The target is a DUF3293 domain-containing protein from Chitinibacteraceae.

Target sequence: MDAVERQRLEAAYRATRYVVPALQLGLRIGRRHPDLDAVLQQHGVVAWAFVSAANPRSVALCEHENRARHQNLTDTLAQCGVTWFDGIGEPLDAGWAPESSALVLGVSAERATQLGHDFDQYAVVFGELGGAAQLLWCVPVMGGGRI

Starting minibinder sequence: QRRRKSLVELLFEFREIVRREGVEDEEEMRRLFFEFFRERRPDFSEERLEELFEIFIDWAEEIEQ

Modelled complex:
């Protein structure tokens, strides 16, 4: 992925609100979320991920296809036995459709990026207890990594 | 209906303005940012512009690294 495309994707990911309706959460990359920290503590876990299966490689699919992909994601999560909640990636820009997603509790950064990769996503949102939400790339990126 | 530039396109445009004009002061950058977006997205609330400016700063800093 070239640097300009990565910069466009990063701007788009950052300009999105990551919503978990059942928990009344609205997450943002770069911010701490004490309300989510409390949920992590209640479940005895120290990390979380926000993952979508929608629009693989940022190529828009129809609603039917994205619904099927979301079902596959949630089936995978149920088989793993992890705690998860329905989520919605809501772009600030009305030109992008909201994306069905999942908040997943108790997963490592490595497992979160593998999950996003398995569903053809460029990135996932990830955080640790007490930390800020961060963007993790599921594919190799040039010039943008922490080296 | 005229095609509107996406939010991402506008962020790239504003970044180019900042680079071209050599704006380094955050207060001045914020003032220019609000002016830029009020003209182009008059439907955005002040609260939304505050959010967006924070996003812009984080995004611009990330690509500088």
């Amino acid at each position: 992925m070239d640097a300009v495309e990565r910069q466009r994707l990063e701007a788009a990911y950052r300009a999105t609100r990551y919503v978990v309706p059942a928990l009344q959460l609205g997450l943002r990359i770069g911010r701490r979320h004490p309300d989510l920290d409390a949920v992590l503590q209640q479940h005895g876990v120290v990390a979380w991920a926000f993952v979508s299966a929608a629009n693989p490689r940022s190529v828009a699919l129809c609603e039917h296809e994205n619904r099927a992909r979301h079902q596959n994601l949630t089936d995978t999560l149920a088989q793993c036995g992890v705690t998860w909640f329905d989520g919605i990636g809501e772009p600030l820009d009305a030109g992008w459709a909201p994306e069905s997603s999942a908040l997943v509790l108790g997963v490592s950064a490595e497992r979160a990026t593998q999950l996003g990769h398995d569903f053809d996503q460029y990135a996932v949102v990830f955080g640790e207890l007490g930390g800020a939400a961060q963007l993790l790339w599921c594919v190799p990126v040039m010039g943008g990594g922490r080296i | 209906q005229r095609r509107r530039k996406s939010l991402v396109e506008l962020l790239f445009e504003f970044r180019e303005i900042v680079r071209r004009e050599g704006v380094e002061d955050e207060e001045e950058m914020r003032r220019l940012f609000f002016e830029f977006f009020r003209e182009r997205r008059p439907d955005f609330s002040e609260e939304r512009l505050e959010e967006l400016f924070e996003i812009f700063i984080d995004w611009a800093e990330e690509i500088e690294q």

Every structure and outcome here reflects a computed view of the interface, and none is a laboratory measurement.

The first mutant, Glu51Tyr/Trp59Tyr, alters the binder's third helix. Glu51 forms salt bridges with target Arg17 and Arg28, while Trp59 lies against target Glu10, Ala11 and Arg14 and hydrogen-bonds to the backbone of target Gln7. The mutant greatly underperforms the starting design in silico and cannot be placed reliably on the target. Losing either the charge or the indole ring could be responsible.

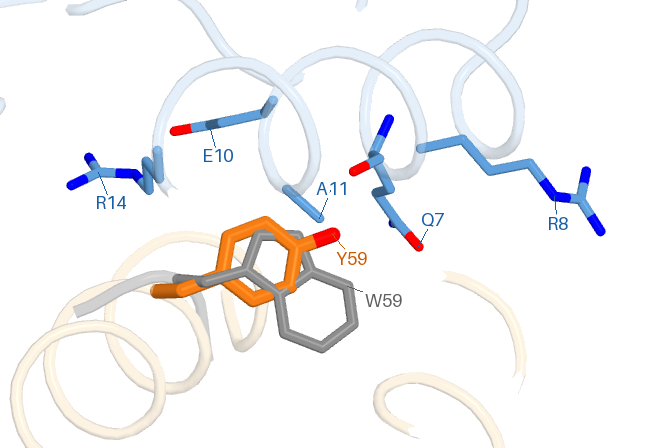
Trp59Tyr overlaid on the earlier pose, with the old side chain gray, the new one orange and target residues, including Gln7, Glu10, Ala11 and Arg14, blue. In every panel, a dashed line is a polar contact in that particular model; only those that persist from model to model count as bonds in the text.

Val8Met/Ile55Glu/Gln65Phe is also made from the starting design. Val8, in the first helix, rests on target Arg8, Ala11 and Ala12; Ile55, in the third, meets target Arg14 and Ala15; and the terminal Gln65 hydrogen-bonds to target Arg146. The predicted effect is strongly negative, and no dependable binding mode emerges. Methionine may crowd the alanines, or glutamate may be costly to bury.

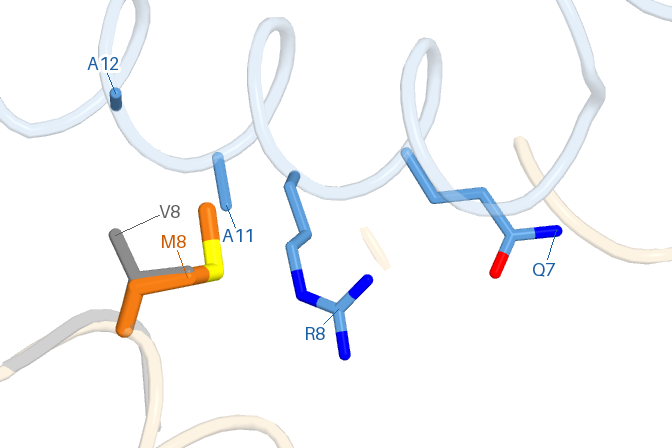
Val8Met overlaid on the earlier pose beside target Gln7, Arg8, Ala11 and Ala12.

Val8Ile/Arg15Lys/Asp58Pro changes the same valine, together with first-helix Arg15, which hydrogen-bonds to target Gln7, and third-helix Asp58, which grazes target Arg14. It underperforms by a wide margin in silico, leaving the binder's position uncertain. Proline could disrupt the third helix, although the two conservative substitutions cannot be excluded as causes.

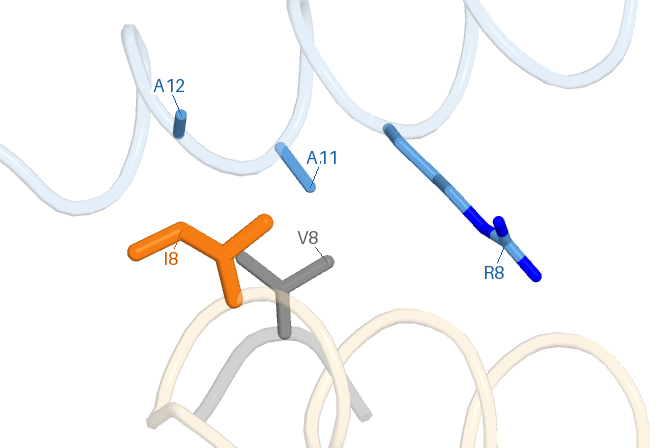
Val8Ile with target Arg8, Ala11 and Ala12.

In Phe12Val/Asp58Ser/Glu62Gln, Asp58 is replaced along with first-helix Phe12, which lies on target Gln7 and Arg8, and third-helix Glu62, which pairs with target Arg14 but sits near the like-charged target Glu10. The predicted effect is large and negative. No convincing complex results, perhaps because valine cannot cover the surface occupied by the phenyl ring, or because acidic groups near target Arg14 are lost.

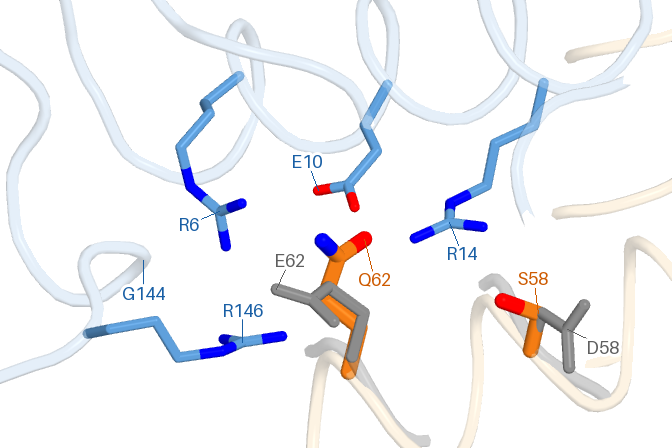
Glu62Gln and Asp58Ser overlaid on the earlier pose near target Arg6, Glu10, Arg14 and Arg146.

Leu7Phe/Phe12Trp/Phe44His revisits Phe12 with different partners. Leu7, in the first helix, contacts target Leu92 and Asp93 and makes a backbone hydrogen bond to the latter, while the loop residue Phe44 just reaches target Leu92. In silico, the mutant underperforms severely and has no well-defined placement. The larger side chains at positions 7 and 12 may keep the first helix from seating.

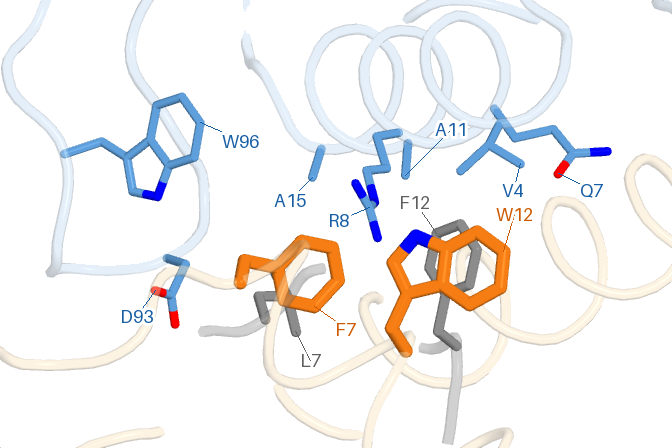
Leu7Phe and Phe12Trp among target residues including Gln7, Arg8, Asp93 and Trp96.

Arg15Ser/Ile55Trp replaces the arginine that bonds to target Gln7 and the isoleucine that covers target Arg14 and Ala15. Relative to the starting design, the predicted effect is strongly negative, with no trustworthy arrangement of the two chains. Serine is plausibly too short to keep the hydrogen bond, and tryptophan too bulky for its site.

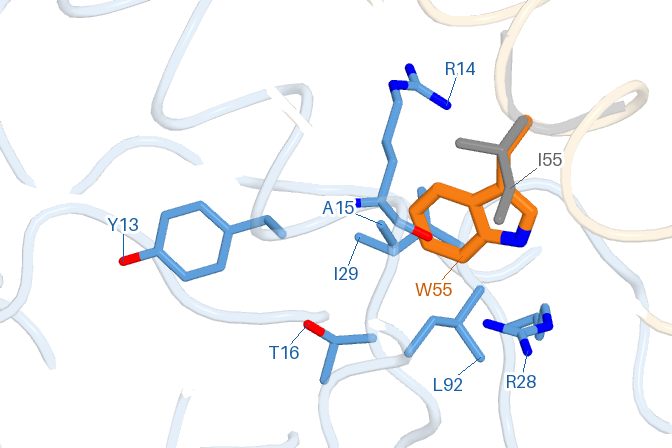
Ile55Trp overlaid on the earlier pose near target Arg14, Ala15, Arg28 and Leu92.

Glu9Asp shortens a first-helix side chain that has no consistent contact with the target. This mutant outperforms the starting design in silico and becomes the best design so far. Asp9 forms a salt bridge with target Arg8, and binder Glu51 gains packing against target Arg28. Since the charge is unchanged, the benefit probably comes from geometry, with the shorter, less flexible side chain holding its carboxylate where the arginine can meet it.

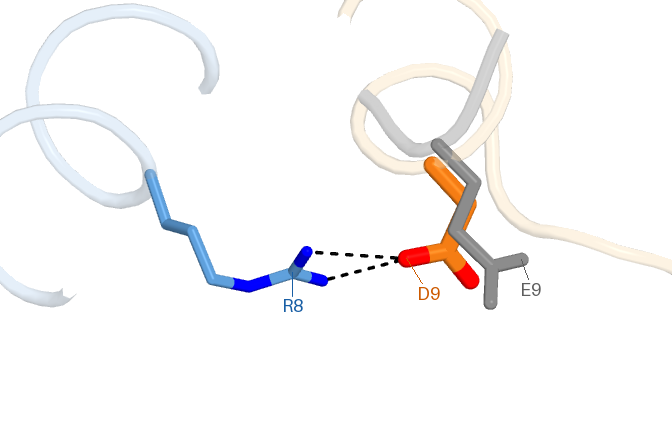
Glu9Asp beside target Arg8.

With Asp9 retained, Arg48Leu/Glu62Val/Ile63Val modifies the third helix. Arg48 leans on target Leu92, Glu62 pairs with target Arg14 while pressing against target Glu10, and Ile63 touches target Gln7. The predicted effect is positive, and all three substitutions are carried forward. Leu48 and Val63 keep their predecessors' partners, whereas Val62 only brushes its target neighbours. Binder Phe44 and Leu52 gain packing on target Asp93 and Leu92, respectively, while binder Leu7 loses its hydrogen bond and its contact with target Leu92. Relief of repulsion at target Glu10 and a more hydrophobic partner for target Leu92 may both contribute, but their effects are not separated.

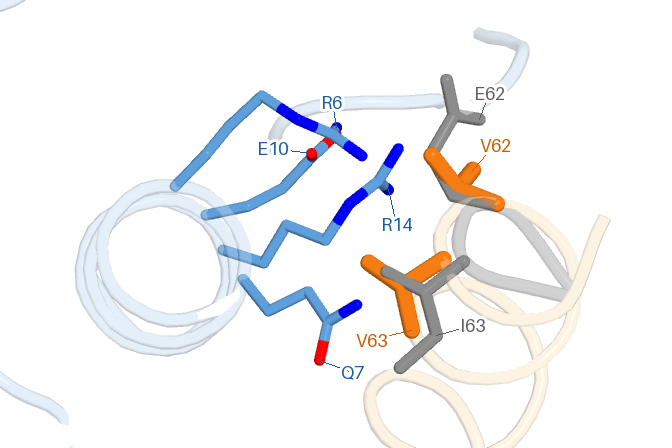
Glu62Val and Ile63Val with target Arg6, Gln7, Glu10 and Arg14.

Trp59Tyr is next made alone, replacing the indole that spans target Glu10, Ala11 and Arg14 and bonds to the backbone of target Gln7. It greatly underperforms the best design so far in silico. Tyr59 merely skims target Glu10 and Arg14, and the binder shifts, separating its Arg15 from target Gln7 and its Leu52 from target Leu92. Tyrosine apparently cannot reproduce the breadth and hydrogen-bond geometry of tryptophan, which could also account for the first mutant.

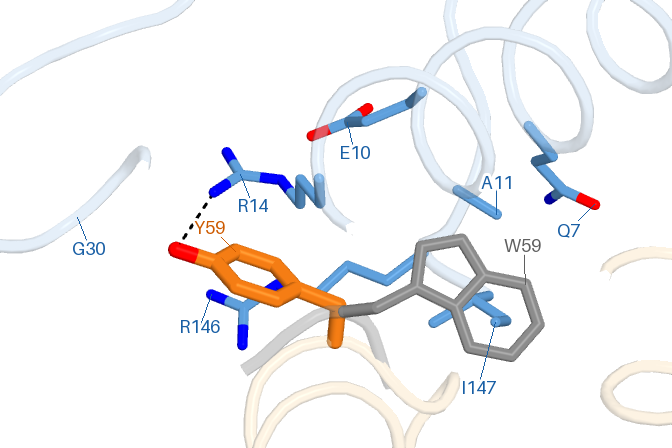
Trp59Tyr among target residues including Gln7, Glu10, Ala11 and Arg14.

Leu11Phe/Glu51Val/Ile55Val involves both contacting helices. First-helix Leu11 lightly touches target Ala11, Glu51 bridges target Arg17 and Arg28, and Ile55 sits against target Arg14. The predicted effect is sharply negative, and the complex is poorly defined. Loss of the salt bridges is a likely cause, although reduced packing at position 55 could add to it.

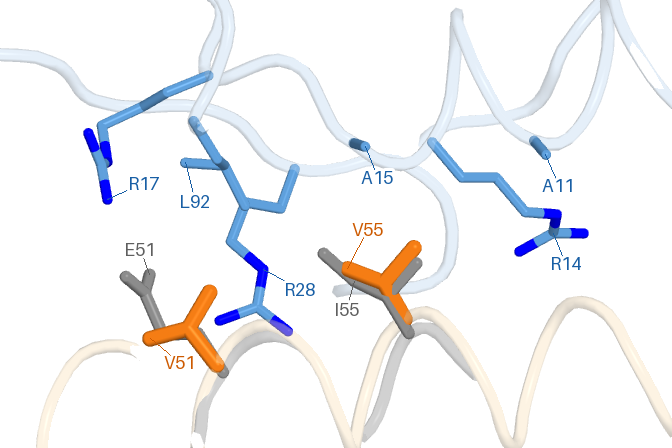
Ile55Val and Glu51Val overlaid on the earlier pose near target Arg14, Ala15, Arg17 and Arg28.

Phe12Gln puts a polar amide in place of the ring lying across target Gln7 and Arg8. The mutant underperforms heavily in silico, with no reliable binding mode. This isolated substitution suggests that the ring's cover of the aliphatic parts of those side chains matters, consistent with the earlier valine and tryptophan combinations if its size is important too.

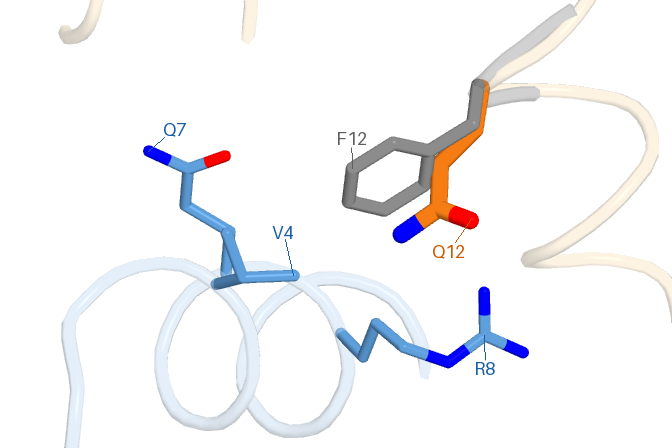
Phe12Gln overlaid on the earlier pose beside target Val4, Gln7 and Arg8.

Val8Leu/Asp9Tyr/Leu11Glu changes a cluster on the first helix, where Val8 fits against target Arg8, Ala11 and Ala12, Asp9 pairs with target Arg8, and Leu11 grazes target Ala11. A large negative effect is predicted, and the binder finds no settled position. Crowding at position 8, the missing salt bridge and a new charge beside a nonpolar patch are all possible reasons.

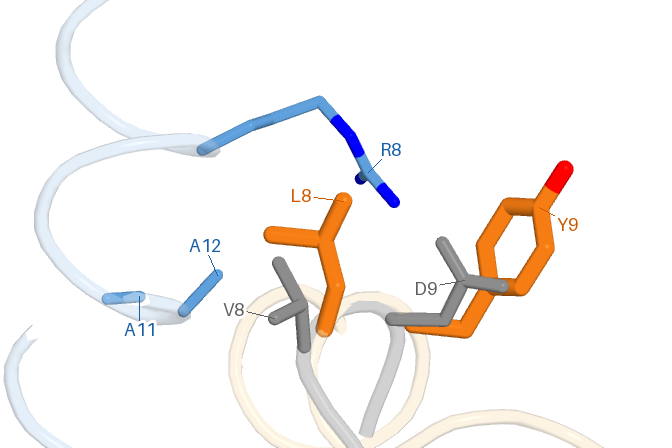
Val8Leu and Asp9Tyr overlaid on the earlier pose with target Arg8, Ala11 and Ala12.

Leu7Ile/Val8Pro replaces that same valine and its neighbour, which now rests on target Asp93. The predicted effect is roughly neutral, so neither substitution is adopted here. Pro8 preserves the valine's contacts, and Ile7 reaches target Ala15 as well as Asp93. However, binder Leu52 leaves target Leu92, and binder Asp43 approaches the like-charged target Asp93. Proline is probably tolerated because it is compact and lies near the start of the helix, where its lack of a backbone NH costs little.

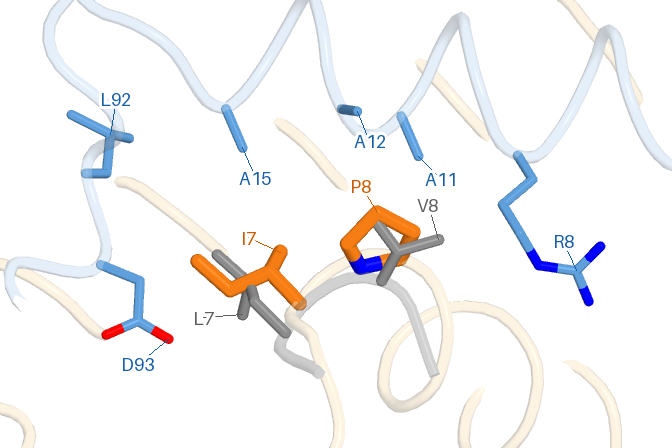
Val8Pro and Leu7Ile with target Arg8, Ala11, Ala12, Ala15, Leu92 and Asp93.

Asp9Tyr alone exchanges the acidic partner of target Arg8 for an aromatic residue. In silico it underperforms the best design so far by a wide margin, yielding no credible placement. Together with the advantage of aspartate over glutamate, this points to a preference for a short acid at position 9.

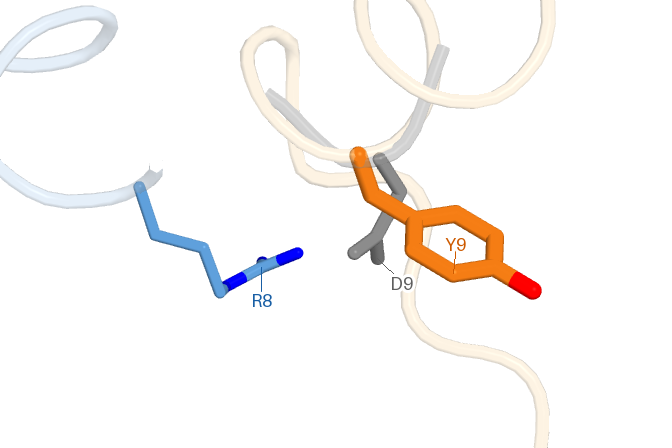
Asp9Tyr overlaid on the earlier pose beside target Arg8.

Arg4Tyr/Leu11Gln/Glu51Val alters the marginal contacts of loop residue Arg4 with target Gly95 and of Leu11 with target Ala11, along with the glutamate pairing with target Arg17 and Arg28. The predicted effect is strongly negative, and the interface cannot be modelled with confidence. Removal of Glu51 is again a plausible explanation, though it is not isolated.

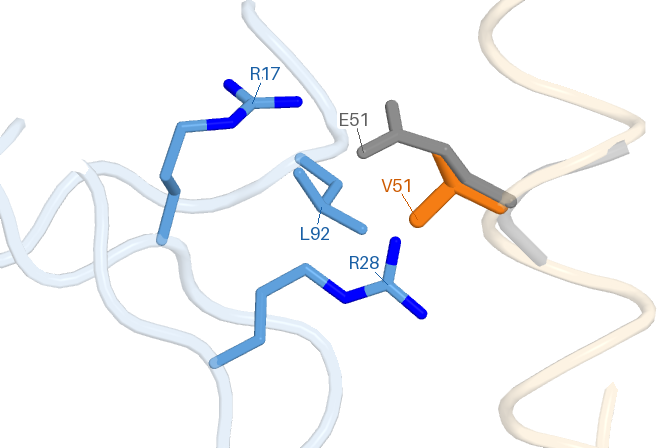
Glu51Val overlaid on the earlier pose near target Arg17, Arg28 and Leu92.

Leu7Tyr/Glu51Trp/Val62His introduces rings where Leu7 meets target Asp93, Glu51 engages the same two arginines, and Val62 brushes target Glu10 and Arg14. The mutant underperforms greatly in silico and lacks a clear binding mode. The added bulk may be hard to accommodate, and tryptophan offers the arginines no countercharge.

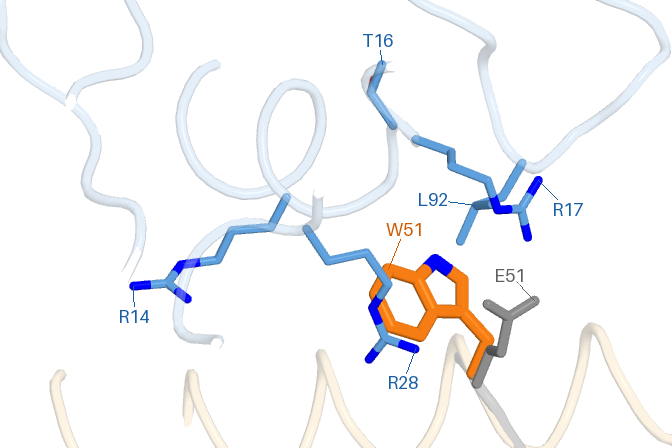
Glu51Trp overlaid on the earlier pose with target Arg14, Thr16, Arg17, Arg28 and Leu92.

Leu7Ile/Leu11Phe combines two previously tried substitutions, at the leucines that lie on target Asp93 and just reach target Ala11, respectively. It outperforms the best design so far in silico, and both are kept. Ile7 contacts target Ala15, Leu92 and Asp93, whereas Phe11 still only grazes target Ala11. Binder Val62 and Val63 gain packing on target Glu10, while binder Leu52 and Trp59 lose theirs on target Leu92 and Arg14, respectively. The contacts suggest a better fit for isoleucine, but its neutral result alongside Pro8 leaves the credit with the pair. The tolerance of Phe11 also implicates the two valines in the earlier Leu11Phe/Glu51Val/Ile55Val result.

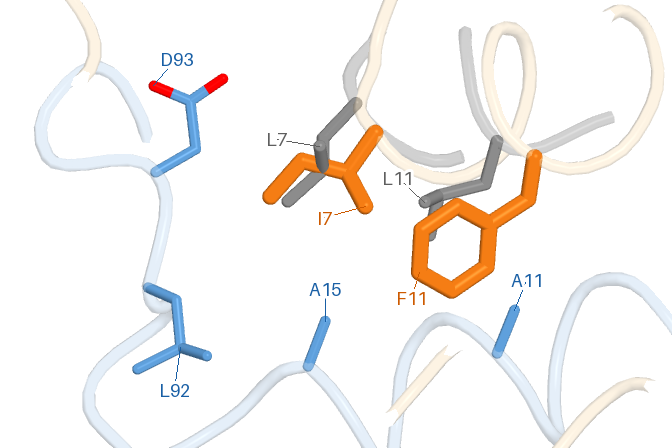
Leu7Ile and Leu11Phe with target Ala11, Ala15, Leu92 and Asp93.

Arg19Ala trims a first-helix residue that makes no lasting contact with the target. Performance in silico is essentially unchanged, and the arginine stays. Ala19 likewise has no stable partner, suggesting that this position contributes little to the interface.

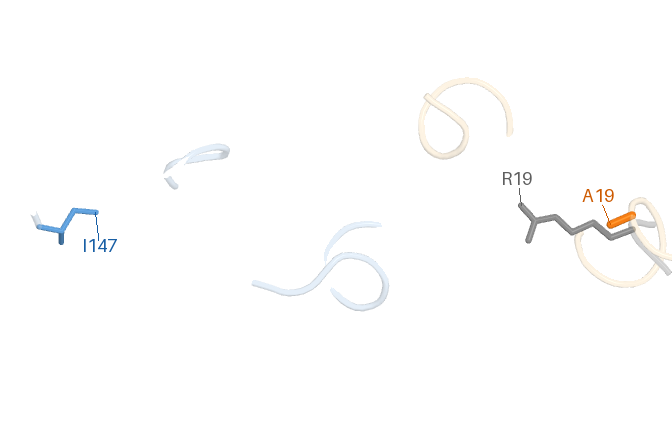
Arg19Ala with target Ile147.

The best design overall carries Leu7Ile/Glu9Asp/Leu11Phe/Arg48Leu/Glu62Val/Ile63Val. It far outperforms the starting design in silico, and its interface is predicted with confidence.

Final sequence: QRRRKSIVDLFFEFREIVRREGVEDEEEMRRLFFEFFRERRPDFSEELLEELFEIFIDWAEVVEQ

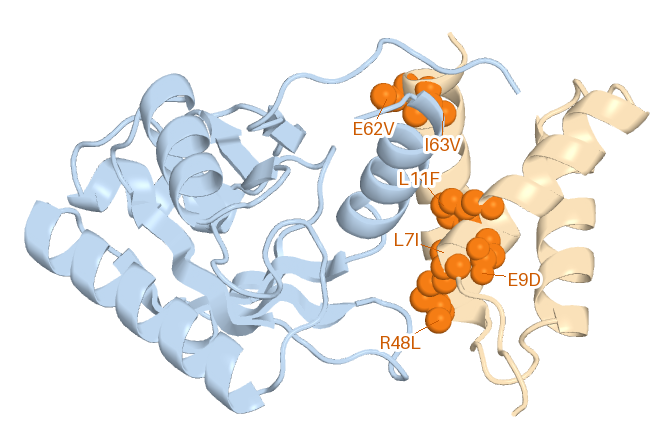
The whole final complex, with the target pale blue, the binder pale orange and side chains that differ from the start as orange spheres.

Against this target, the predictions favor two helices presenting closely fitted nonpolar side chains, bordered by acids that meet the target's arginines. Single substitutions give the clearest support to three binder residues: Trp59, covering target Glu10 and Ala11 and bonding to the backbone of target Gln7; Phe12, lying across target Gln7 and Arg8; and the short acid Asp9, paired with target Arg8.

Evidence from combined substitutions favors an acid at binder position 51 for target Arg17 and Arg28, a compact residue at 8 against target Ala11 and Ala12, and isoleucine at 55 against target Arg14 and Arg28. Aliphatic side chains appear to suit binder positions 7 and 48 near target Leu92, and 62 and 63 near target Glu10. The final model also has binder Arg15 bonding to target Gln7, binder Arg41 pairing with target Asp93, and binder Glu54 and Asp58 pairing with target Arg31, although none is tested alone.

The predictions disfavor tyrosine at binder position 9 or 59 and glutamine at 12. Less directly, they argue against removing the charge at 51, placing proline within the third helix, and enlarging the side chains at 7, 8 or 55.